Side-chain swaps in a nanobody directed at a bacterial histidine kinase

An asparagine flanked by glycines, in a loop beside several strands, was the most distinctive residue of the site studied on this bacterial histidine kinase. All structures and effects on binding came from a computer model's assessment of the interface, and none was measured.

The target, possibly a single domain of the kinase, had the sequence: MSELRELARGIHPAILTEEGLGAAVESAAGRSAVPVQVHIDLNGRMPEPVEATAYFVVTESLANVAKYAHASSVRVEVARRDGTLHVEVSDDGQGGADIGRGSGLRGLEDRVAAVGGRLRIESPMGNGTRVVAEIPSDA

The starting nanobody had the sequence: QVQLVESGGGLVRTGGSLRLSCAASGSIDGGFFFKWYRQAPGLQREWIATIKRNGEPFYASSVEGRFTGSRENEETVYLYLNNLEPEDTAVYYCEVKLLRTWDSYWGQGTQVTVSS

In silico complex, binder last:
Amino acid sequence: MSELRELARGIHPAILTEEGLGAAVESAAGRSAVPVQVHIDLNGRMPEPVEATAYFVVTESLANVAKYAHASSVRVEVARRDGTLHVEVSDDGQGGADIGRGSGLRGLEDRVAAVGGRLRIESPMGNGTRVVAEIPSDA
Amino acid sequence: QVQLVESGGGLVRTGGSLRLSCAASGSIDGGFFFKWYRQAPGLQREWIATIKRNGEPFYASSVEGRFTGSRENEETVYLYLNNLEPEDTAVYYCEVKLLRTWDSYWGQGTQVTVSS
């Protein structure tokens, strides 16, 4: 319980600090009740706020899938590309998520913006949900 | 790289039933799901059903209770259209969406015509 509360306050779990973003994401995906395909393409460490924000995007998105999506499959990609960290979570669920409403999406958008990143969400009804964060990784 | 073939459309009377099928060909591993749409003359294409990767379907409210989706295998899905009404007259399209790339592939459509 304390790890989740501390993550919400911007204090992140030891696995993120000690083993890095890839290991932390794999651990979070392993706890998901919905099957998760994970793709990690990272080299080296990034500034703590960047790693913490990316981890938060993944964990909030997986929580939303568990609560609302009625999905049977989820894909998580975390990849560093030319100075940008790409974080993507997509599912085959019912869609219909609204960026301006509920589910912590406003908080997620604010947190990504605070590290200079951009968040996009595509969730048309019937089309699953895709959450994409792109975060400057050298900041 | 993925080709989709829809079939099973035709002319049917009000209250009748049809089974549409969609078969995907091509070598795709790595997660995808099927969607059904329809487009009546002069209207925009309307989503009507999704068949998830695990085969479980869900529907738009306009067809729920009358249409049933199912998955035969990884490459083939069906849409059973029951209690058809003239308002169901449309070209019915199948789409495959890939989880990895978020790309979509479409079939050419199959015509369903419901006569009074």

The first mutant, R53S/R100S, replaced two binder arginines. Arg53 in CDR2 had hydrogen-bonded to target Ser73 and, through its backbone, Asp92, while Arg100 in CDR3 lay against target Arg75. Predicted binding improved, and the mutant became the incumbent, the design on which further swaps were made. Ser53 added a side-chain bond to Asp92 and a backbone bond to target Ser72. Ser100 kept the backbone bond to Arg75, probably with less charge repulsion.

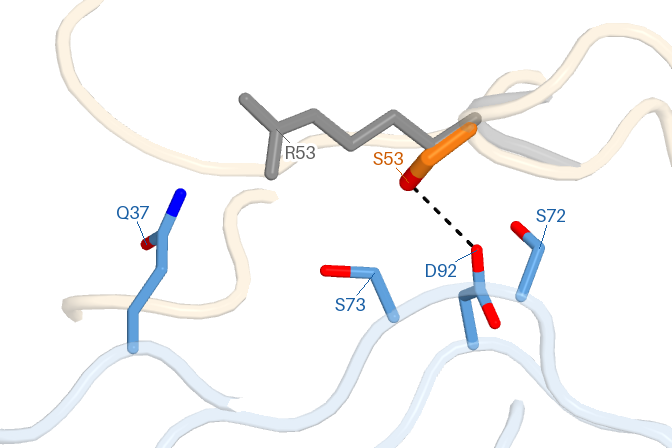
The R53S swap, with the old side chain gray, the new one orange, and target Ser72, Ser73 and Asp92 blue. In every panel, a dashed line is a polar contact in that particular model; the text goes by what most predictions agree on, which may be fewer bonds.

S53R alone reversed one of those swaps, removing the serine that bonded to target Asp92. It ranked worse. Arginine regained target Ser73 but reached Asp92 only through its backbone, suggesting that a small hydroxyl beside the carboxylate was worth more.

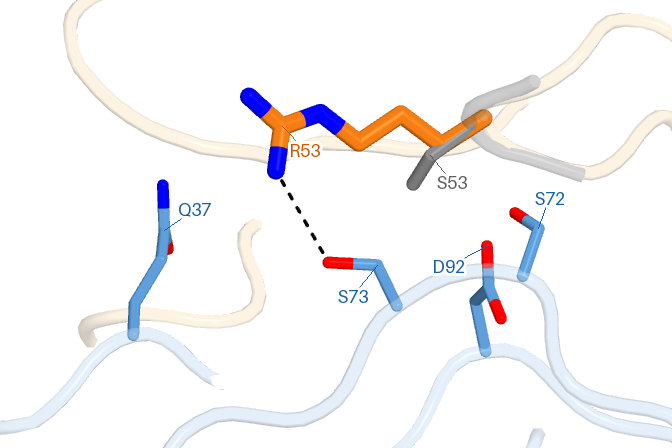
S53R beside target Ser72, Ser73 and Asp92.

F33H/L99G altered Phe33 in CDR1, which rested on target Asp92 and Asn127, and Leu99 in CDR3, which covered target Ser73, Ser90 and Asp91. Predicted binding was greatly reduced, and the model could not place the nanobody reliably. Both swaps removed nonpolar surface, a plausible cause, although their effects could not be separated.

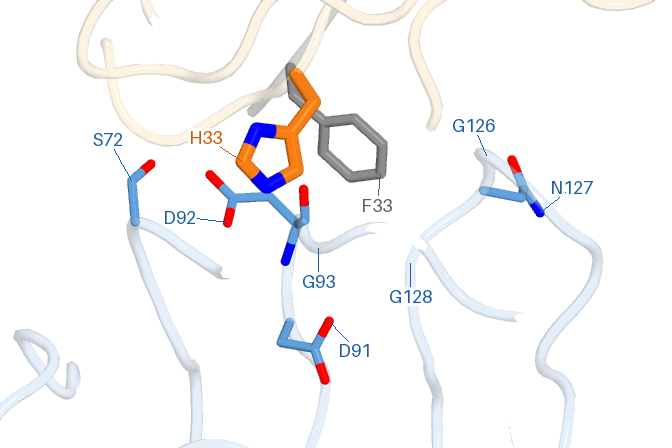
F33H overlaid on the incumbent's pose, near target Asp92 and Asn127.

In W102S, the residue replaced was a CDR3 tryptophan that spanned target Ser90, Gly128, Thr129 and Arg130 and hydrogen-bonded to Glu122. The swap was predicted to be highly damaging, and no dependable complex emerged. Serine presumably could neither cover the strands as the indole had nor reach the glutamate.

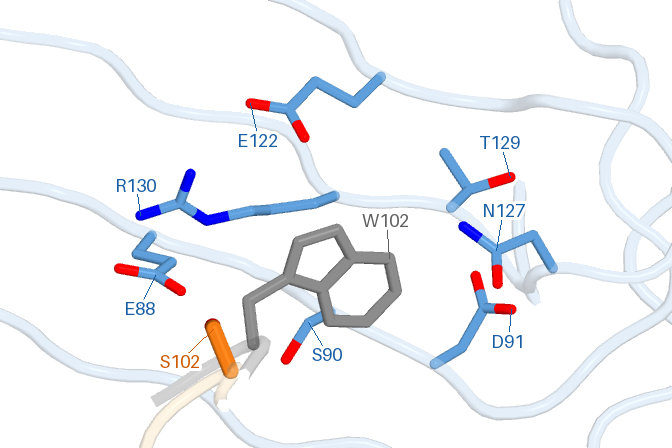
W102S overlaid on the incumbent's pose, near target Ser90, Glu122 and Arg130.

S53R/L99T changed the serine bonded to target Asp92 and the leucine lying over target Ser90 and Asp91. This mutant ranked far worse, with an uncertain binding mode. Because S53R alone had cost less, the shorter, more polar threonine probably added to the loss.

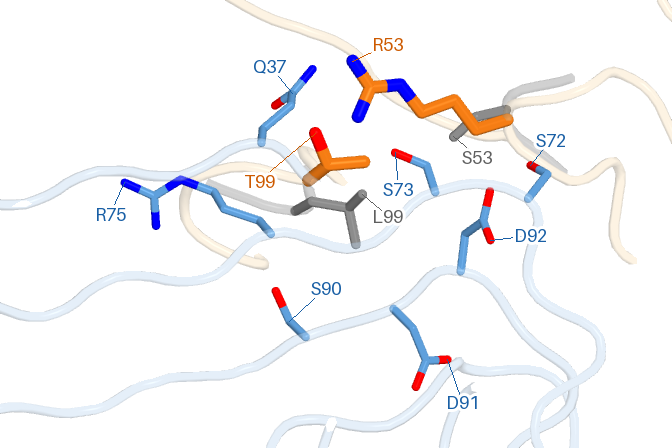
S53R/L99T overlaid on the incumbent's pose, with target Ser73, Ser90, Asp91 and Asp92.

L99Y/W102Y put tyrosines in place of the CDR3 leucine and tryptophan, both of which touched target Ser90. Predicted binding fell sharply, leaving no trustworthy contacts to inspect. Tyrosine may have been too bulky at the first position, too small at the second, or both.

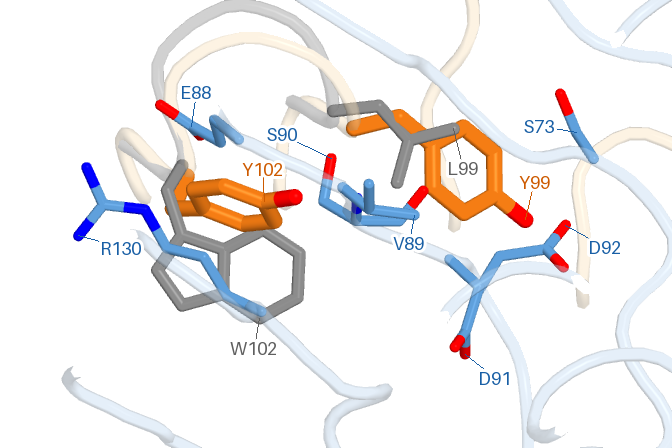
L99Y/W102Y overlaid on the incumbent's pose, with target Ser90, Asp91 and Arg130.

F58D exchanged a CDR2 phenylalanine that lay on target Gly93, Gln94 and Gly126. It was predicted to be harmful. The aspartate only grazed target His70. Glycines leave the backbone exposed, and that flat surface probably suited a ring better than a short, charged group.

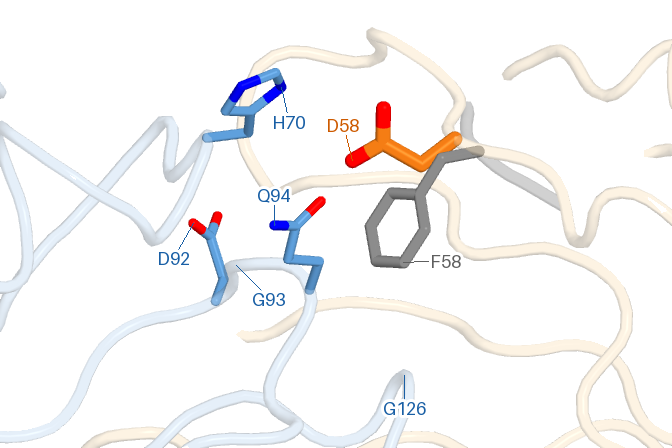
F58D with target His70, Gly93, Gln94 and Gly126.

G31N added a side chain to a CDR1 glycine whose backbone had bonded to target Gln37. The swap was predicted to be advantageous and was carried forward. Asn31 hydrogen-bonded to target Ser73 instead, and this pairing of amide and hydroxyl may have supplied the gain.

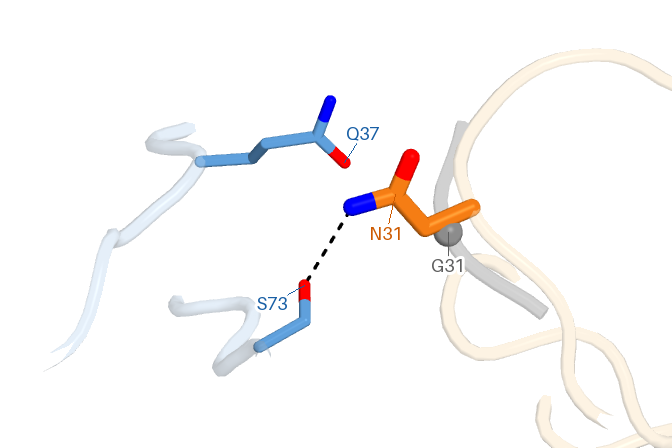
G31N near target Gln37 and Ser73.

T50L replaced the CDR2 threonine that hydrogen-bonded to the backbone of target Gly126. Predicted binding was reduced. Leucine, lacking a hydroxyl, merely brushed the nearby target loops, while binder Phe58 left target Gly93 and Gly126 for Met125. The swap thus seemed both to remove a bond and to displace a neighbor.

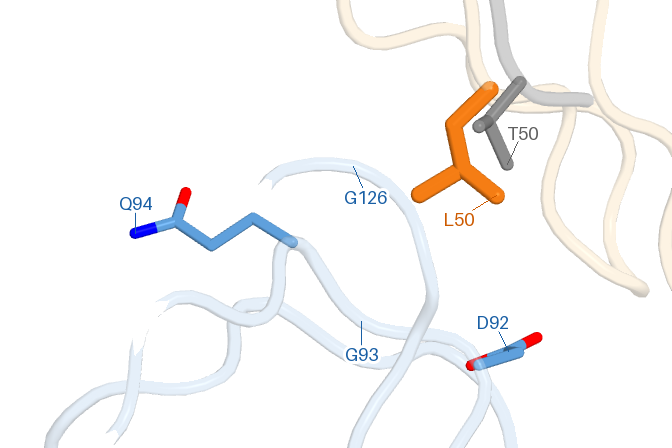
T50L among target Asp92, Gly93, Gln94 and Gly126.

N31G/L99M removed the asparagine bonded to target Ser73 and exchanged the leucine that touched target Ser73, Ser90 and Asp91. Predicted binding was essentially unchanged, and the incumbent was retained. Gly31 scarcely reached target Gln37, while Met99 lost Ser90 but extended across target Ser73, Val74, Arg75, Asp91 and Asp92. A flexible nonpolar chain therefore appeared acceptable here, and may have offset the loss of Asn31.

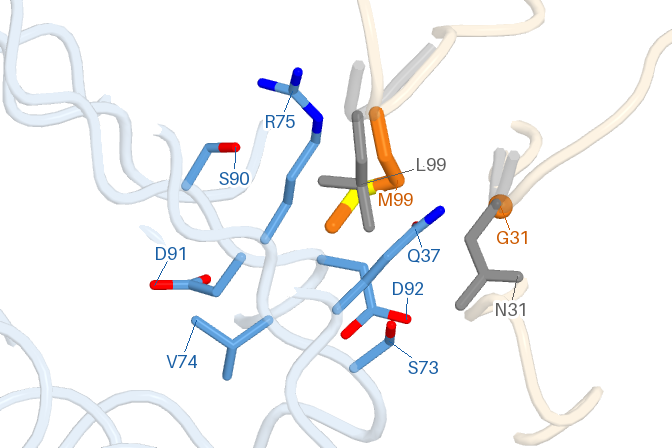
N31G/L99M with target Gln37, Ser73, Val74, Arg75 and Asp91.

F33W enlarged the binder ring resting on target Asp92 and Asn127. The mutant ranked far worse and could not be positioned with confidence. As a single swap, it showed that aromatic character was not enough, perhaps because the space between the two target loops could not admit an indole.

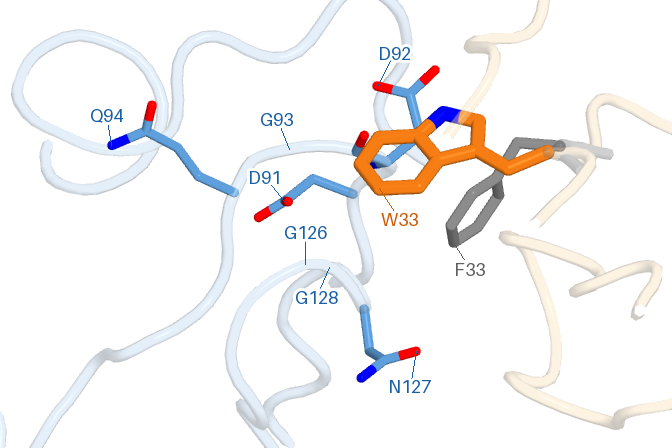
F33W overlaid on the incumbent's pose, near target Asp92, Gly126 and Asn127.

F33I/L99Y made that same ring position aliphatic and turned the leucine over target Ser90 and Asp91 into an aromatic residue. The pair was predicted to be very harmful, and its geometry remained unresolved. Both positions stayed largely hydrophobic, so a mismatch of shape at either seemed likely.

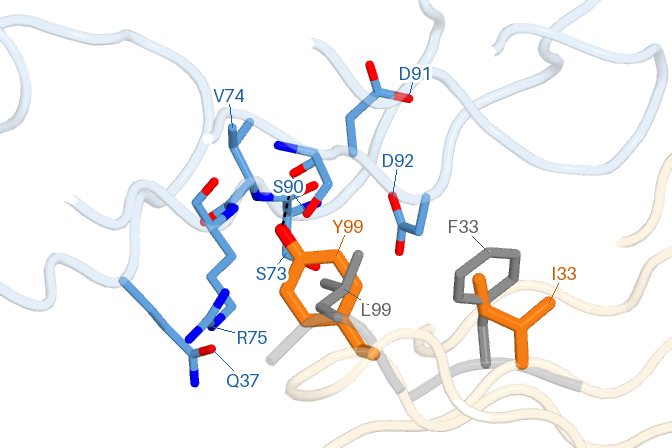
F33I/L99Y with target Ser73, Ser90, Asp91 and Asp92.

F58Y added a hydroxyl to the ring lying on target Gly93, Gln94 and Gly126. It ranked worse. Tyrosine kept those contacts and gained hydrogen bonds to the backbone of Gly93 and Gln94, so the contacts did not explain the result.

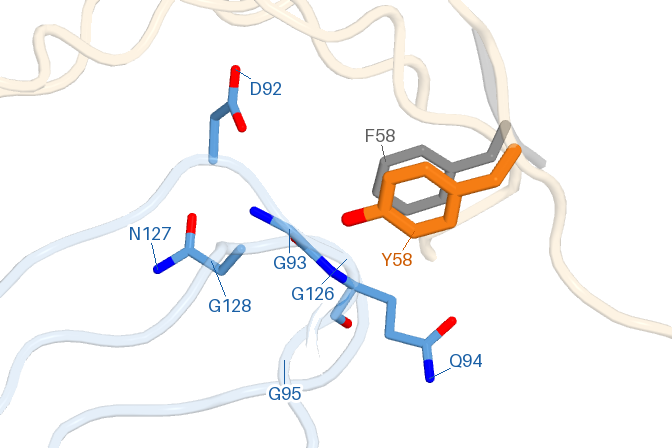
F58Y beside target Gly93, Gln94 and Gly126.

K97Q neutralized a CDR3 lysine that made only marginal contact with target Asn127. Predicted binding was severely reduced, and no reliable arrangement was found. So light a contact could not account for this. The lysine's charge or length may instead have helped to organize CDR3.

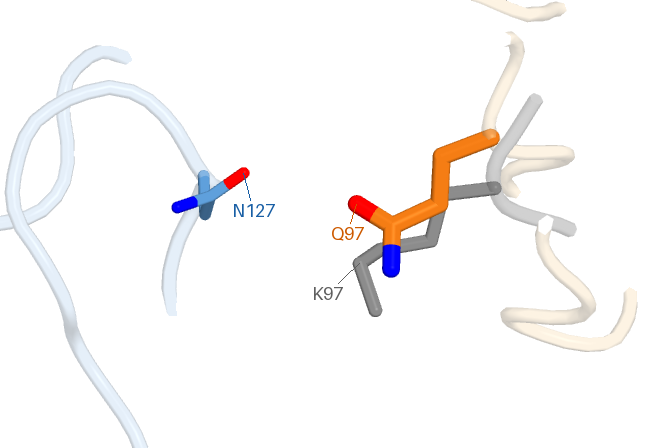
K97Q near target Asn127.

K35L replaced a CDR1 lysine that lay against target Asn127 and hydrogen-bonded to it. Predicted binding improved greatly, making this the new incumbent. Leu35 still touched Asn127, which now formed hydrogen bonds with binder Glu95 and Lys97, and binder Leu99 gained contact with target Val74. Leucine probably avoided the cost of burying a charge while freeing the asparagine's amide for other partners.

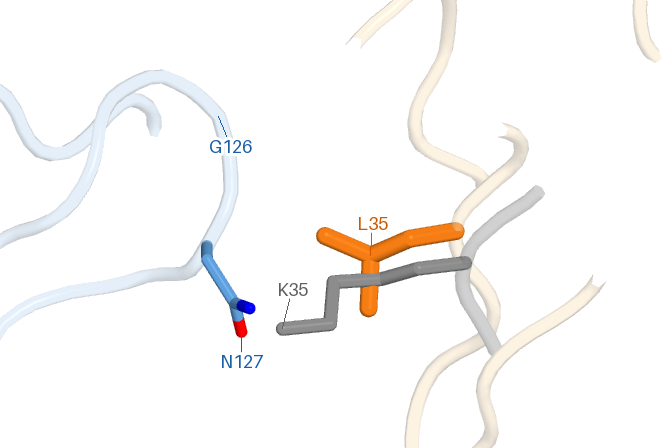
K35L beside target Gly126 and Asn127.

F33Y/S53T added a hydroxyl to the ring on target Asp92 and Asn127, and a methyl group to the serine bonded to Asp92. The combination was predicted to be strongly damaging and gave no credible complex. Crowding around Asp92 was a possible cause, but neither swap was tested alone.

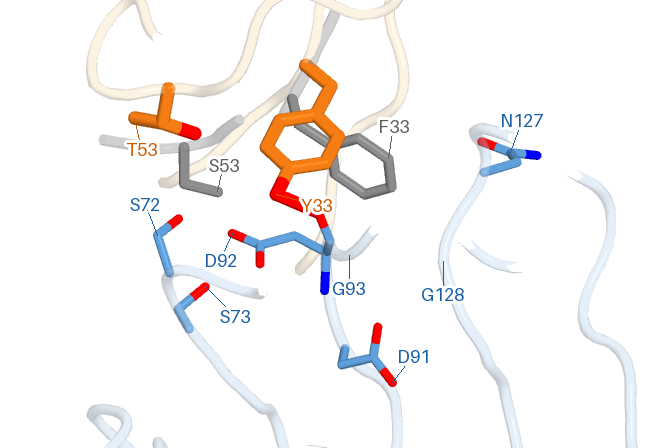
F33Y/S53T with target Ser72, Asp92 and Asn127.

F33W/F58Y altered both the ring on target Asp92 and Asn127 and the ring on target Gly93, Gln94 and Gly126. It ranked far worse, with no well-defined placement. Each swap had already lowered predicted binding separately, and F33W was probably sufficient for a loss of this size.

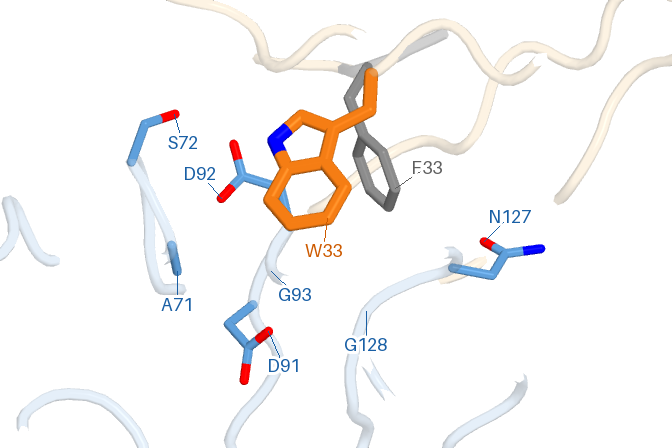
F33W overlaid on the incumbent's pose, with target Asp92, Gly93 and Asn127.

The best design overall carried G31N/K35L/R53S/R100S. It ranked far better than the starting nanobody, and its interface was predicted with confidence.

Its sequence was: QVQLVESGGGLVRTGGSLRLSCAASGSIDGNFFFLWYRQAPGLQREWIATIKSNGEPFYASSVEGRFTGSRENEETVYLYLNNLEPEDTAVYYCEVKLLSTWDSYWGQGTQVTVSS

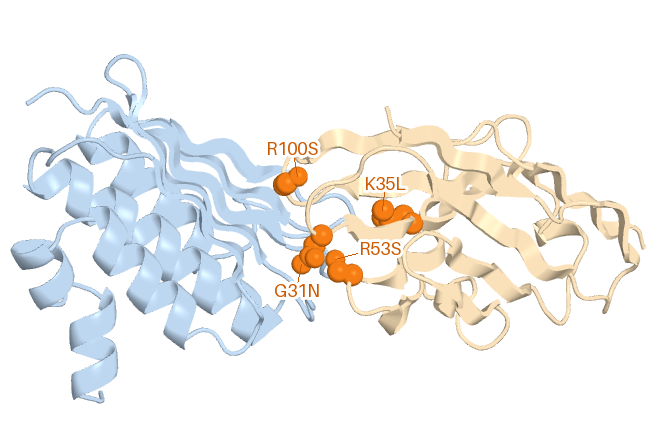
The final complex, with the target pale blue, the binder pale orange and the side chains that differ from the start as orange spheres.

Taken together, the predictions favored a binder that surrounded target Asn127, with nonpolar packing from Phe33 and Leu35 and hydrogen bonds from Tyr37, Glu95 and Lys97. They also favored compact polar residues facing the target's loops: binder Ser53 at Asp92, Thr50 at the Gly126 backbone and Asn31 at Ser73. The preferred cover for the target's loop glycines was binder Phe58, and for its strands Trp102 and a flexible nonpolar residue at position 99, either leucine or possibly methionine. A neutral residue at binder position 100 plausibly suited target Arg75, although that swap was never made alone. Binder Trp47, Lys52 and Asn54 also made contacts but were not varied.

The predictions disfavored arginine at binder position 53, lysine at 35, leucine at 50, glutamine at 97, and aspartate or tyrosine at 58. Every mutant that altered Phe33 or Trp102 ranked far worse. An added hydrogen bond was no guarantee of better predicted binding, and the fit of each side chain among its neighbors appeared to matter more.